Antibody side chains against an acylphosphatase

This site on acylphosphatase from an Acidobacteriota bacterium posed a mixed chemical problem. Exposed hydrophobic side chains on its helices lay among acidic residues and arginines, so an antibody Fv had to cover greasy surface without stranding charges away from water. Every structure and effect on binding described here was computed, not measured.

Target: MTLARRYIVRGTVQGVGYRFFTCTCADALGIRGWVKNLPDGTVEVHAEGDEEQLKEFEFDLSRGARYARVSGVDSREVETGSHPDFKIRR

Starting Fv: VH: QVQLVQSGAEVKKPGASVKVSCKASGYTFTSHLINWVRQAPRQGLEWMGMINPSDGNTRYAQKFKDRVTMTRDTSTSTVYMELSSLRSEDTAVYYCARLSIDKGRYYLGYWGQGTLVTVSS VL: DIVMTQTPLSLSVTPGQPASISCRSSESLSLLPESIFAYWYLHKPGQPPQLLIYLASNRFSGVPDRFSGSGSGTDFTLKISRVEAEDVGVYYCMQLFGKPRTFGGGTKVEIK

The predicted pose of the binder on its target:
């Protein structure tokens, strides 16, 4: 069953390769959706996959990247969309 | 225990198509990507593409994208790889392999036994 | 495409002696210190490829501890501390960083 979740990632997460990291992880897991920087310094992620795929993706989001320090990840369930791949957005 | 069992060897003529099956067991079929890799005689390993069994979404290597179709049947826990317009160069052993995830660590650890496809006139 | 270049193309090894195989990628495979998308496989005739090392340095389940992997960025090494008869075959490095996924050209290991 395909689920959709929306995440807000807080911390030192912009300008540090975090969106590329997120996209690489999503591609490995088969997650569809997008990631973008928000004006407040957070990163927003939309992710679609099954529960096990999303569980692993959430682990990746929270552990961060080489220069990214994640201080928190907020999540909520959302409606599934029509996303053929996983993209970096602005 | 994770198992991937592939369909048997095939002999085809140039211009034909072949459809190889890969039946999965021992895990949640929809939660892991299936990759297809081939090896022609005296050649290295070559990645062809992958399928997400949860929704059927596919990614193909550019070399194969106009001739390969990957599908799945969730009711039988089976993925299929169909290669059309066969040429003698397509003679190879074709493997399915499961992408495994372990706390952000991913790898292709479980492989089917391989399916020999021979293309000859 | 990310090119994976293996050296040597073949090795002939006396049983019990060490072996070392190198792989270089055309792009860095390191996303994080612990997320280095380089892999080593052993392919024996009549069998599917066997995963030996994942993420550059981690032994896969059931792989003997005589196998070890190291490296980061673009340079990776597989070492076999004492080659045994069962280790004969063709060794491949592989990357999961980019698409297409790509393999090295292989290193044939034989026993003298």
């Amino acid at each position: 069953m395909t689920l959709a979740r929306r995440y807000i990632v807080r911390g030192t997460v912009q300008g540090v390769g975090y969106r590329f990291f997120t996209c690489t992880c999503a591609d490995a897991l088969g997650i569809r959706g997008w990631v973008k920087n928000l004006p407040d310094g957070t990163v927003e992620v939309h992710a679609e996959g099954d529960e096990e795929q999303l569980k692993e993706f959430e682990f990746d989001l929270s552990r961060g990247a080489r220069y990214a320090r994640v201080s928190g990840v907020d999540s909520r369930e959302v409606e599934t969309g029509s996303h053929p791949d996983f993209k970096i957005r602005r | 225990q994770v198992q991937l069992v592939q369909s048997g060897a095939e002999v085809k003529k140039p211009g034909a198509s072949v459809k190889v099956s890969c039946k999965a067991s021992g895990y949640t079929f929809t939660s892991h990507l299936i990759n297809w890799v081939r090896q022609a005689p005296r050649q290295g390993l070559e990645w062809m593409g992958m399928i997400n069994p949860s929704d059927g979404n596919t990614r193909y290597a550019q070399k194969f994208k106009d001739r390969v179709t990957m599908t799945r049947d969730t009711s039988t826990s089976t993925v299929y790889m169909e290669l059309s317009s066969l040429r003698s160069e397509d003679t190879a052993v074709y493997y399915c392999a499961r992408l495994s995830i372990d706390k952000g660590r991913y790898y292709l650890g479980y492989w089917g036994q391989g399916t020999l496809v021979t293309v000859s006139s | 495409d990310i090119v994976m270049t293996q050296t040597p193309l073949s090795l002939s090894v006396t049983p019990g002696q060490p072996a070392s195989i190198s792989c270089r990628s055309s792009e860095s495979l390191s996303l994080l210190p612990e997320s280095i998308f380089a892999y080593w496989y052993l392919h024996k005739p009549g069998q599917p490829p066997q995963l030996l090392i994942y993420l550059a340095s981690n032994r896969f389940s059931g792989v003997p501890d005589r196998f070890s992997g190291s490296g980061s960025g673009t340079d990776f090494t597989l070492k076999i501390s004492r080659v045994e008869a069962e280790d004969v075959g063709v060794y491949y490095c592989m990357q999961l960083f980019g698409k297409p996924r790509t393999f090295g050209g292989g290193t044939k290991v034989e026993i003298k």

H: and L: mark the antibody's heavy and light chains, and unprefixed residues belong to the target. Numbering is sequential along each chain.

1. Changing H:leucine 33 to alanine and H:arginine 59 to serine made predicted binding much weaker, and no reliable complex emerged. In the starting design, H:Leu33 in CDR-H1 rested against Leu29 and Gly30, while H:Arg59 in CDR-H2 paired with Asp27 and touched Asp85. Either truncation could have been responsible.

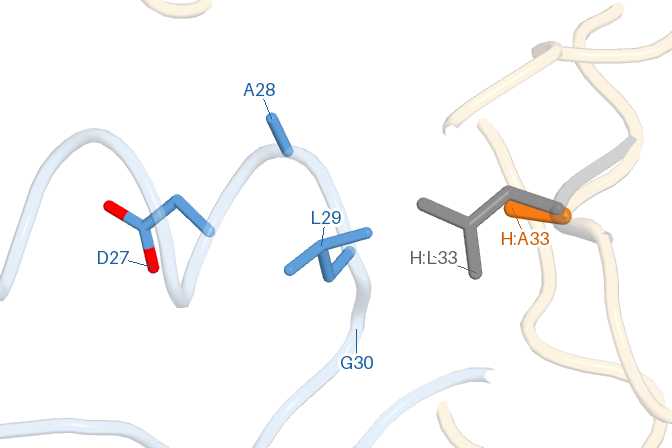
H:leucine 33 to alanine, overlaid on the earlier pose near Leu29 and Gly30, with the old side chain gray, the new orange and target residues blue. Only one of the repeated predictions is pictured each time, with dashes for its possible hydrogen bonds; the text goes by what most predictions agree on, which may be fewer bonds.

2. With H:leucine 33 to valine and L:serine 30 to glutamate, predicted affinity increased greatly. Valine only grazed Leu29 and Gly30, but the glutamate in CDR-L1 formed a salt bridge to Arg66, where serine had made no lasting contact. That charge pair plausibly helped, as may new hydrogen bonds from CDR-H2 to Thr2 and Ile31. This mutant became the best design so far.

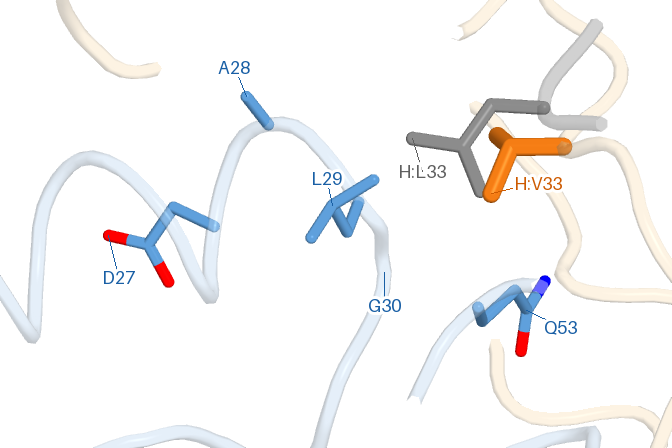
H:leucine 33 to valine beside Leu29, Gly30 and Gln53.

3. The pair H:serine 54 to arginine and H:aspartate 55 to glutamate was predicted to be very harmful. H:Ser54 had hydrogen-bonded to Thr2 and the Asp50 backbone, and H:Asp55 had paired with Arg32. The mutant could not be placed reliably, perhaps because this CDR-H2 turn lacked room for longer side chains.

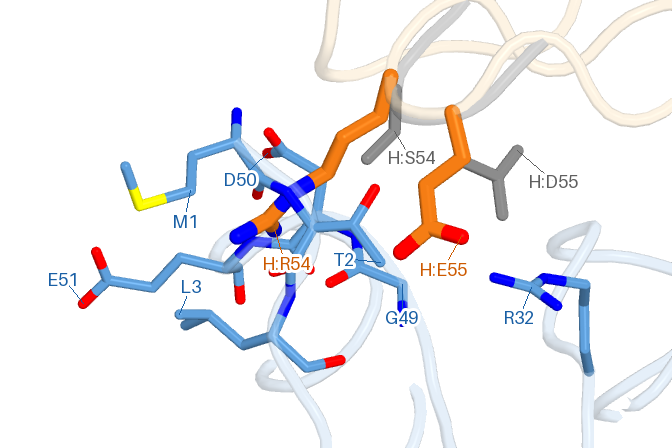
H:serine 54 to arginine and H:aspartate 55 to glutamate, overlaid on the earlier pose near Thr2, Arg32 and Asp50.

4. A mutant carrying L:proline 33 to alanine and L:phenylalanine 97 to tryptophan was expected to be a much weaker binder. Alanine gave up proline's contact with Arg66, and tryptophan in CDR-L3 kept Phe20 but lost Thr24. Removing the proline may also have loosened CDR-L1.

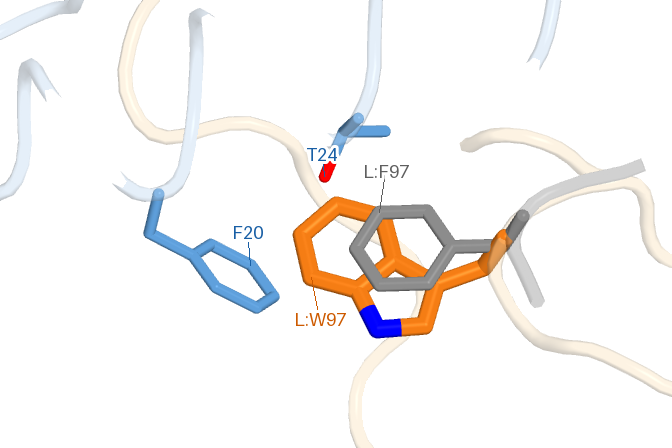
L:phenylalanine 97 to tryptophan beside Phe20 and Thr24.

5. After H:threonine 30 to isoleucine and H:tyrosine 106 to tryptophan, predicted affinity decreased sharply. Both replacements removed a hydroxyl, and the hydrogen bonds from H:Thr30 to Asp50 and from H:Tyr106 to Asp60 disappeared. The tryptophan in CDR-H3 bonded to Glu56 instead and lay against Cys25 and Ala28, which apparently did not compensate.

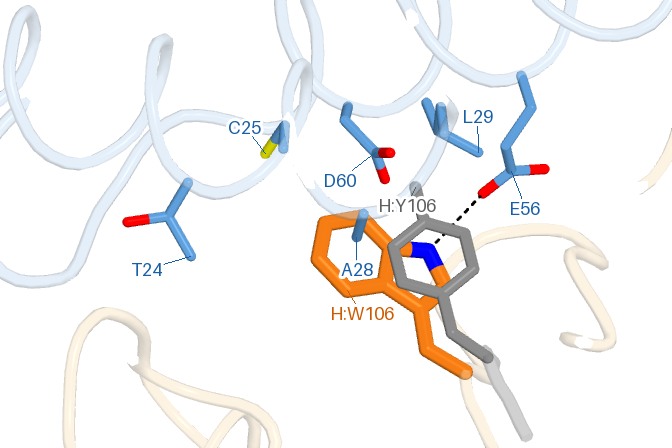
H:tyrosine 106 to tryptophan among Cys25, Ala28, Glu56 and Asp60.

6. Combining H:threonine 30 to histidine with H:serine 54 to leucine gave far weaker predicted binding, with no trustworthy placement. Both original residues had hydrogen-bonded to Asp50. Leucine has no hydroxyl to offer this polar corner, a possible cause, although its effect could not be separated from the histidine's.

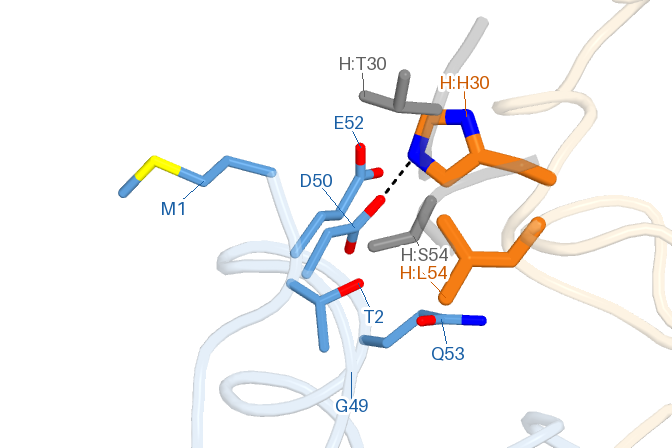
H:serine 54 to leucine and H:threonine 30 to histidine near Thr2, Asp50 and Gln53.

7. The replacements H:threonine 30 to methionine and L:glutamate 30 to aspartate were predicted to be harmful. Methionine merely brushed Asp50, where threonine had made a hydrogen bond. Aspartate kept the negative charge but lost the salt bridge to Arg66, suggesting that glutamate's extra methylene supplied the necessary reach.

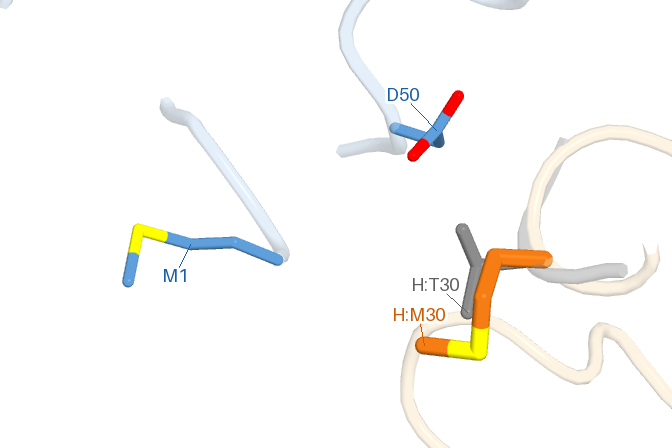
H:threonine 30 to methionine beside Met1 and Asp50.

8. With L:leucine 32 to asparagine and L:phenylalanine 97 to valine, the Fv was expected to be a stronger binder. Leucine had lain against Phe21, Arg63, Ala65 and Arg66. Asparagine stayed against Arg66 and hydrogen-bonded to Arg63 and the Gly64 backbone, while neighbouring L:Leu31 gained a main-chain bond to Arg66. Valine retained Phe20 but not Thr24. A small amide probably suited the exposed backbone of this target loop. Both replacements were carried forward.

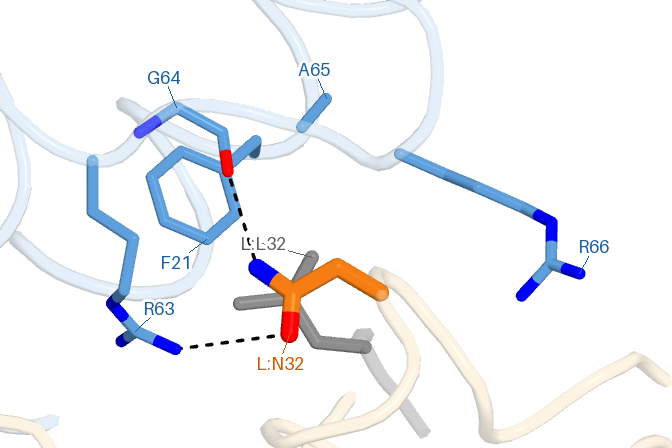
L:leucine 32 to asparagine beside Phe21, Arg63, Gly64 and Arg66.

9. Changing H:threonine 30 to glutamine and L:lysine 99 to tyrosine decreased predicted affinity. H:Thr30 by now hardly reached the target, and glutamine did likewise. Tyrosine bonded to the Asp27 backbone but could not reproduce lysine's salt bridge to that residue, so the lost charge seemed the likelier cause.

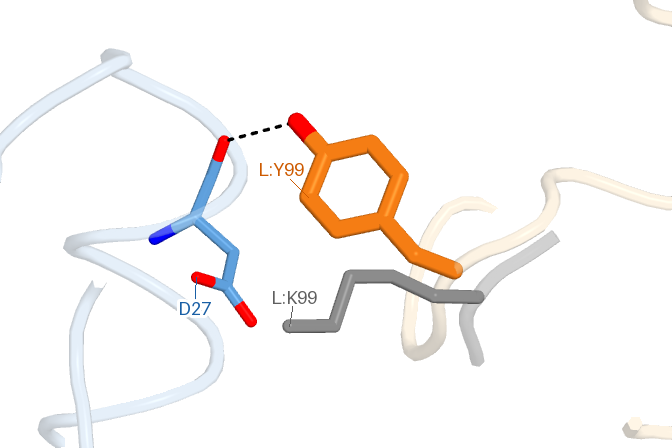
L:lysine 99 to tyrosine beside Asp27.

10. For H:leucine 99 to arginine with L:lysine 99 to asparagine, predicted binding was much weaker. Leucine had sat loosely by Ala28 and Leu29. Arginine paired with Glu56 and Asp60, but in a different binding orientation and close to the like-charged Arg63, while asparagine lost the bridge to Asp27. The new salt bridges apparently did not repay the disruption.

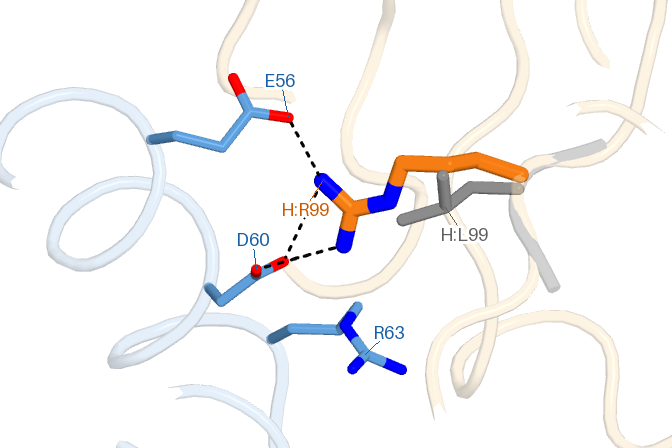
H:leucine 99 to arginine near Glu56, Asp60 and Arg63, with the earlier binder overlaid on the new pose.

11. Together, H:tyrosine 106 to lysine and L:serine 35 to leucine were predicted to be helpful. Lysine kept tyrosine's contact with Leu29 and exchanged the hydrogen bond to Asp60 for salt bridges with Glu56 and Asp60. Leucine traded serine's bond to Arg63 for hydrophobic contact with Phe21. Each looked chemically well matched, though neither was tested alone, and both entered the best design so far.

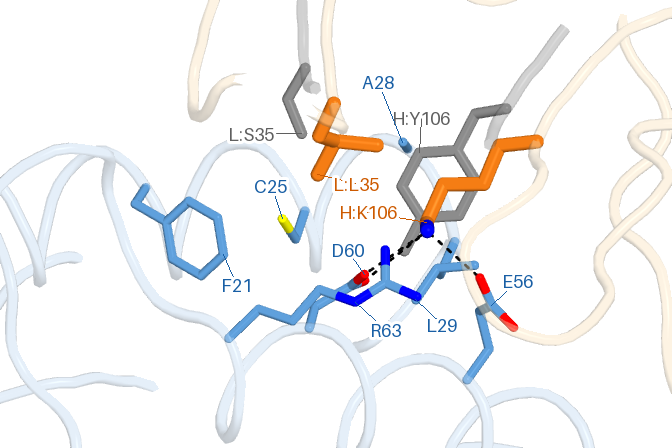
H:tyrosine 106 to lysine and L:serine 35 to leucine among Phe21, Leu29, Glu56, Asp60 and Arg63.

12. Introducing H:asparagine 52 to tyrosine and H:aspartate 102 to lysine greatly decreased predicted affinity. Lysine found a salt bridge to Glu52, whereas aspartate had only skimmed Glu56. Tyrosine kept the bond to Gln53 but lost that to the Gly30 backbone, and H:Arg59 let go of Asp27 and Ile31. The larger ring may have displaced CDR-H2.

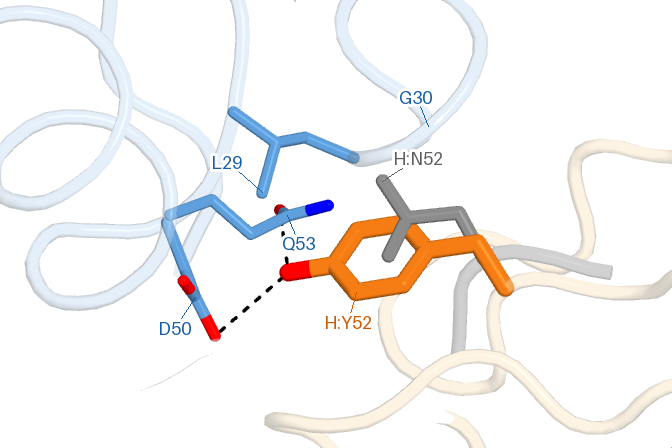
H:asparagine 52 to tyrosine beside Gly30 and Gln53.

13. Pairing H:asparagine 52 to tyrosine with L:leucine-derived asparagine 32 to tryptophan was predicted to be very harmful, and left no dependable complex. Both asparagines had bonded to target backbone, at Gly30 and Gly64 respectively. Since the previous mutant still docked with H:Tyr52, the bulky tryptophan may have added to the damage.

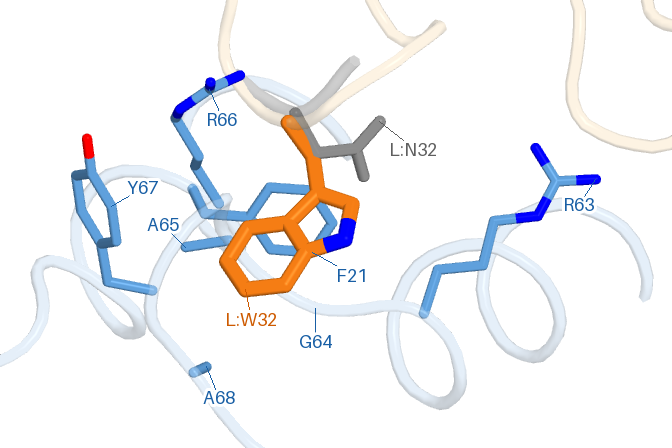
L:asparagine 32 to tryptophan, overlaid on the earlier pose near Phe21, Gly64 and Arg66.

14. The mutant with H:leucine 99 to phenylalanine and L:leucine 35 to glycine was expected to be a far weaker binder. Phenylalanine reached Ala28 as well as Leu29, but H:Lys106 lost its own contact with Leu29, possibly through crowding. Glycine had no side chain to set against Phe21.

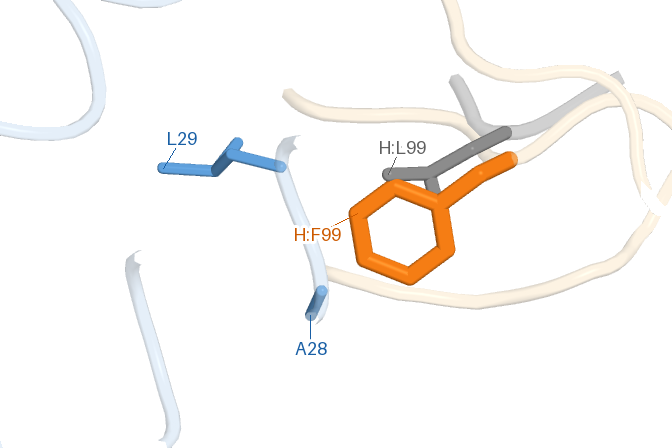
H:leucine 99 to phenylalanine beside Ala28 and Leu29.

15. With H:leucine 99 to tryptophan and L:leucine 31 to methionine, predicted binding was weaker. Methionine preserved leucine's contacts with Phe20, Phe21, Thr24 and Arg66. Tryptophan covered Ala28 and Leu29, while H:Lys106 no longer nestled against Leu29 and Glu56, again suggesting that a ring here crowded its neighbour.

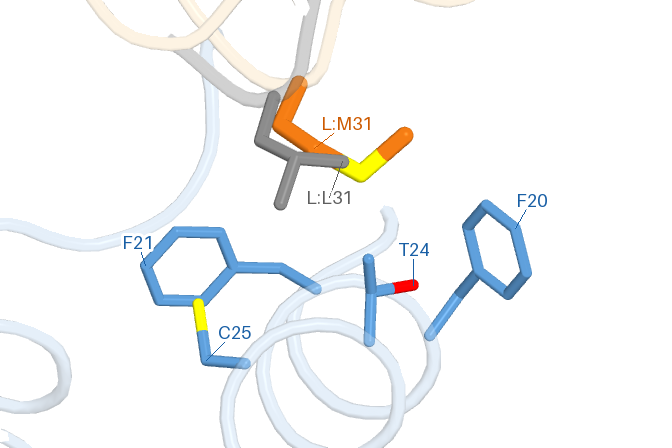
L:leucine 31 to methionine beside Phe20, Phe21 and Thr24.

16. Changing H:asparagine 57 to leucine and H:aspartate 102 to phenylalanine was predicted to be harmless but brought no clear gain, so neither was kept. Leucine stayed against Arg32 and swapped a bond to the Pro84 backbone for contact with Gly30. H:Phe102 bonded to Glu56 through its main chain, so its ring probably contributed little.

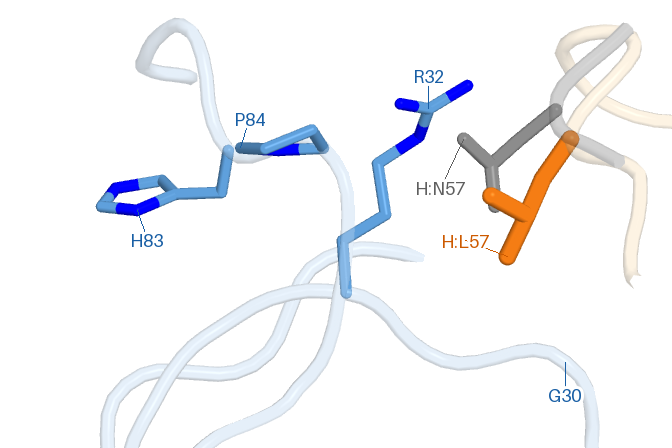
H:asparagine 57 to leucine beside Gly30, Arg32 and Pro84.

17. After L:glutamate 30 to serine and L:leucine 31 to glutamine, predicted affinity decreased steeply, and no convincing complex remained. Serine removed the charge partner of Arg66, and glutamine put a polar amide where leucine had covered Phe20, Phe21 and Thr24. The starting design had docked with L:Ser30, so losing the leucine probably mattered too.

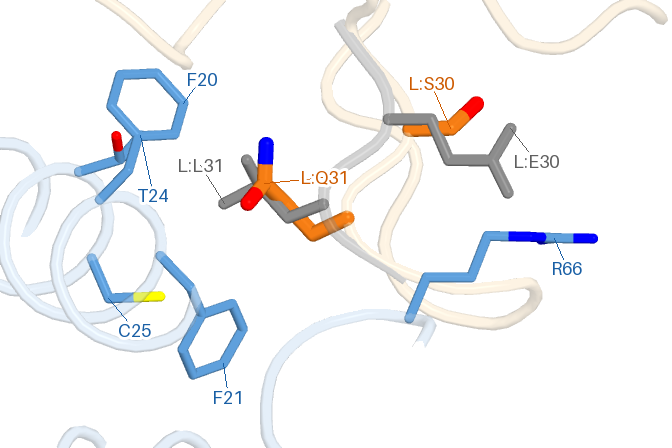
L:leucine 31 to glutamine and L:glutamate 30 to serine, overlaid on the earlier pose near Phe20, Phe21, Thr24 and Arg66.

The best design overall was mutant 11, which was expected to be a much stronger binder than the start and had a confidently modelled interface. It carried H:Val33, H:Lys106, L:Glu30, L:Asn32, L:Leu35 and L:Val97.

Final Fv: VH: QVQLVQSGAEVKKPGASVKVSCKASGYTFTSHVINWVRQAPRQGLEWMGMINPSDGNTRYAQKFKDRVTMTRDTSTSTVYMELSSLRSEDTAVYYCARLSIDKGRKYLGYWGQGTLVTVSS VL: DIVMTQTPLSLSVTPGQPASISCRSSESLELNPELIFAYWYLHKPGQPPQLLIYLASNRFSGVPDRFSGSGSGTDFTLKISRVEAEDVGVYYCMQLVGKPRTFGGGTKVEIK

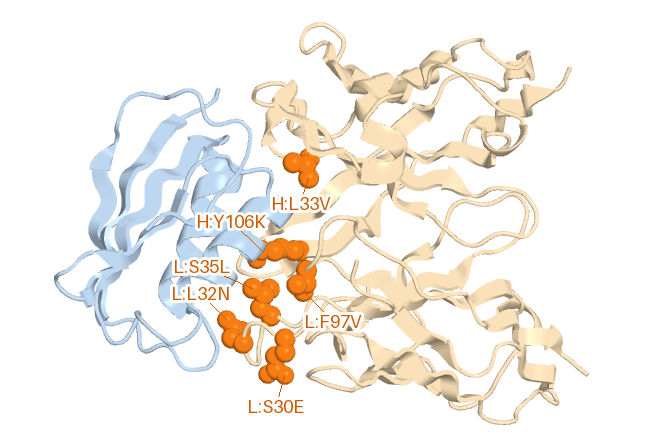
The whole final complex, with the target pale blue, the binder pale orange and side chains that differ from the start as orange spheres.

Because replacements came in pairs, the preferences of single positions remained inferences. The predictions favored aliphatic side chains over Phe20 and Phe21, supplied by L:Leu31 and L:Leu35, and complementary charges with enough reach: L:Glu30 for Arg66, H:Lys106 for Glu56 and Asp60, and H:Arg59 and L:Lys99 for Asp27. Along the target's loops they favored compact polar residues, namely H:Asn52, H:Ser54, H:Asp55 and L:Asn32, while H:57 and H:102 appeared more tolerant. They argued against adding bulk at those compact positions, placing a ring or arginine at H:99, stripping away the hydrophobic cover, and shortening or neutralizing the salt-bridge partners.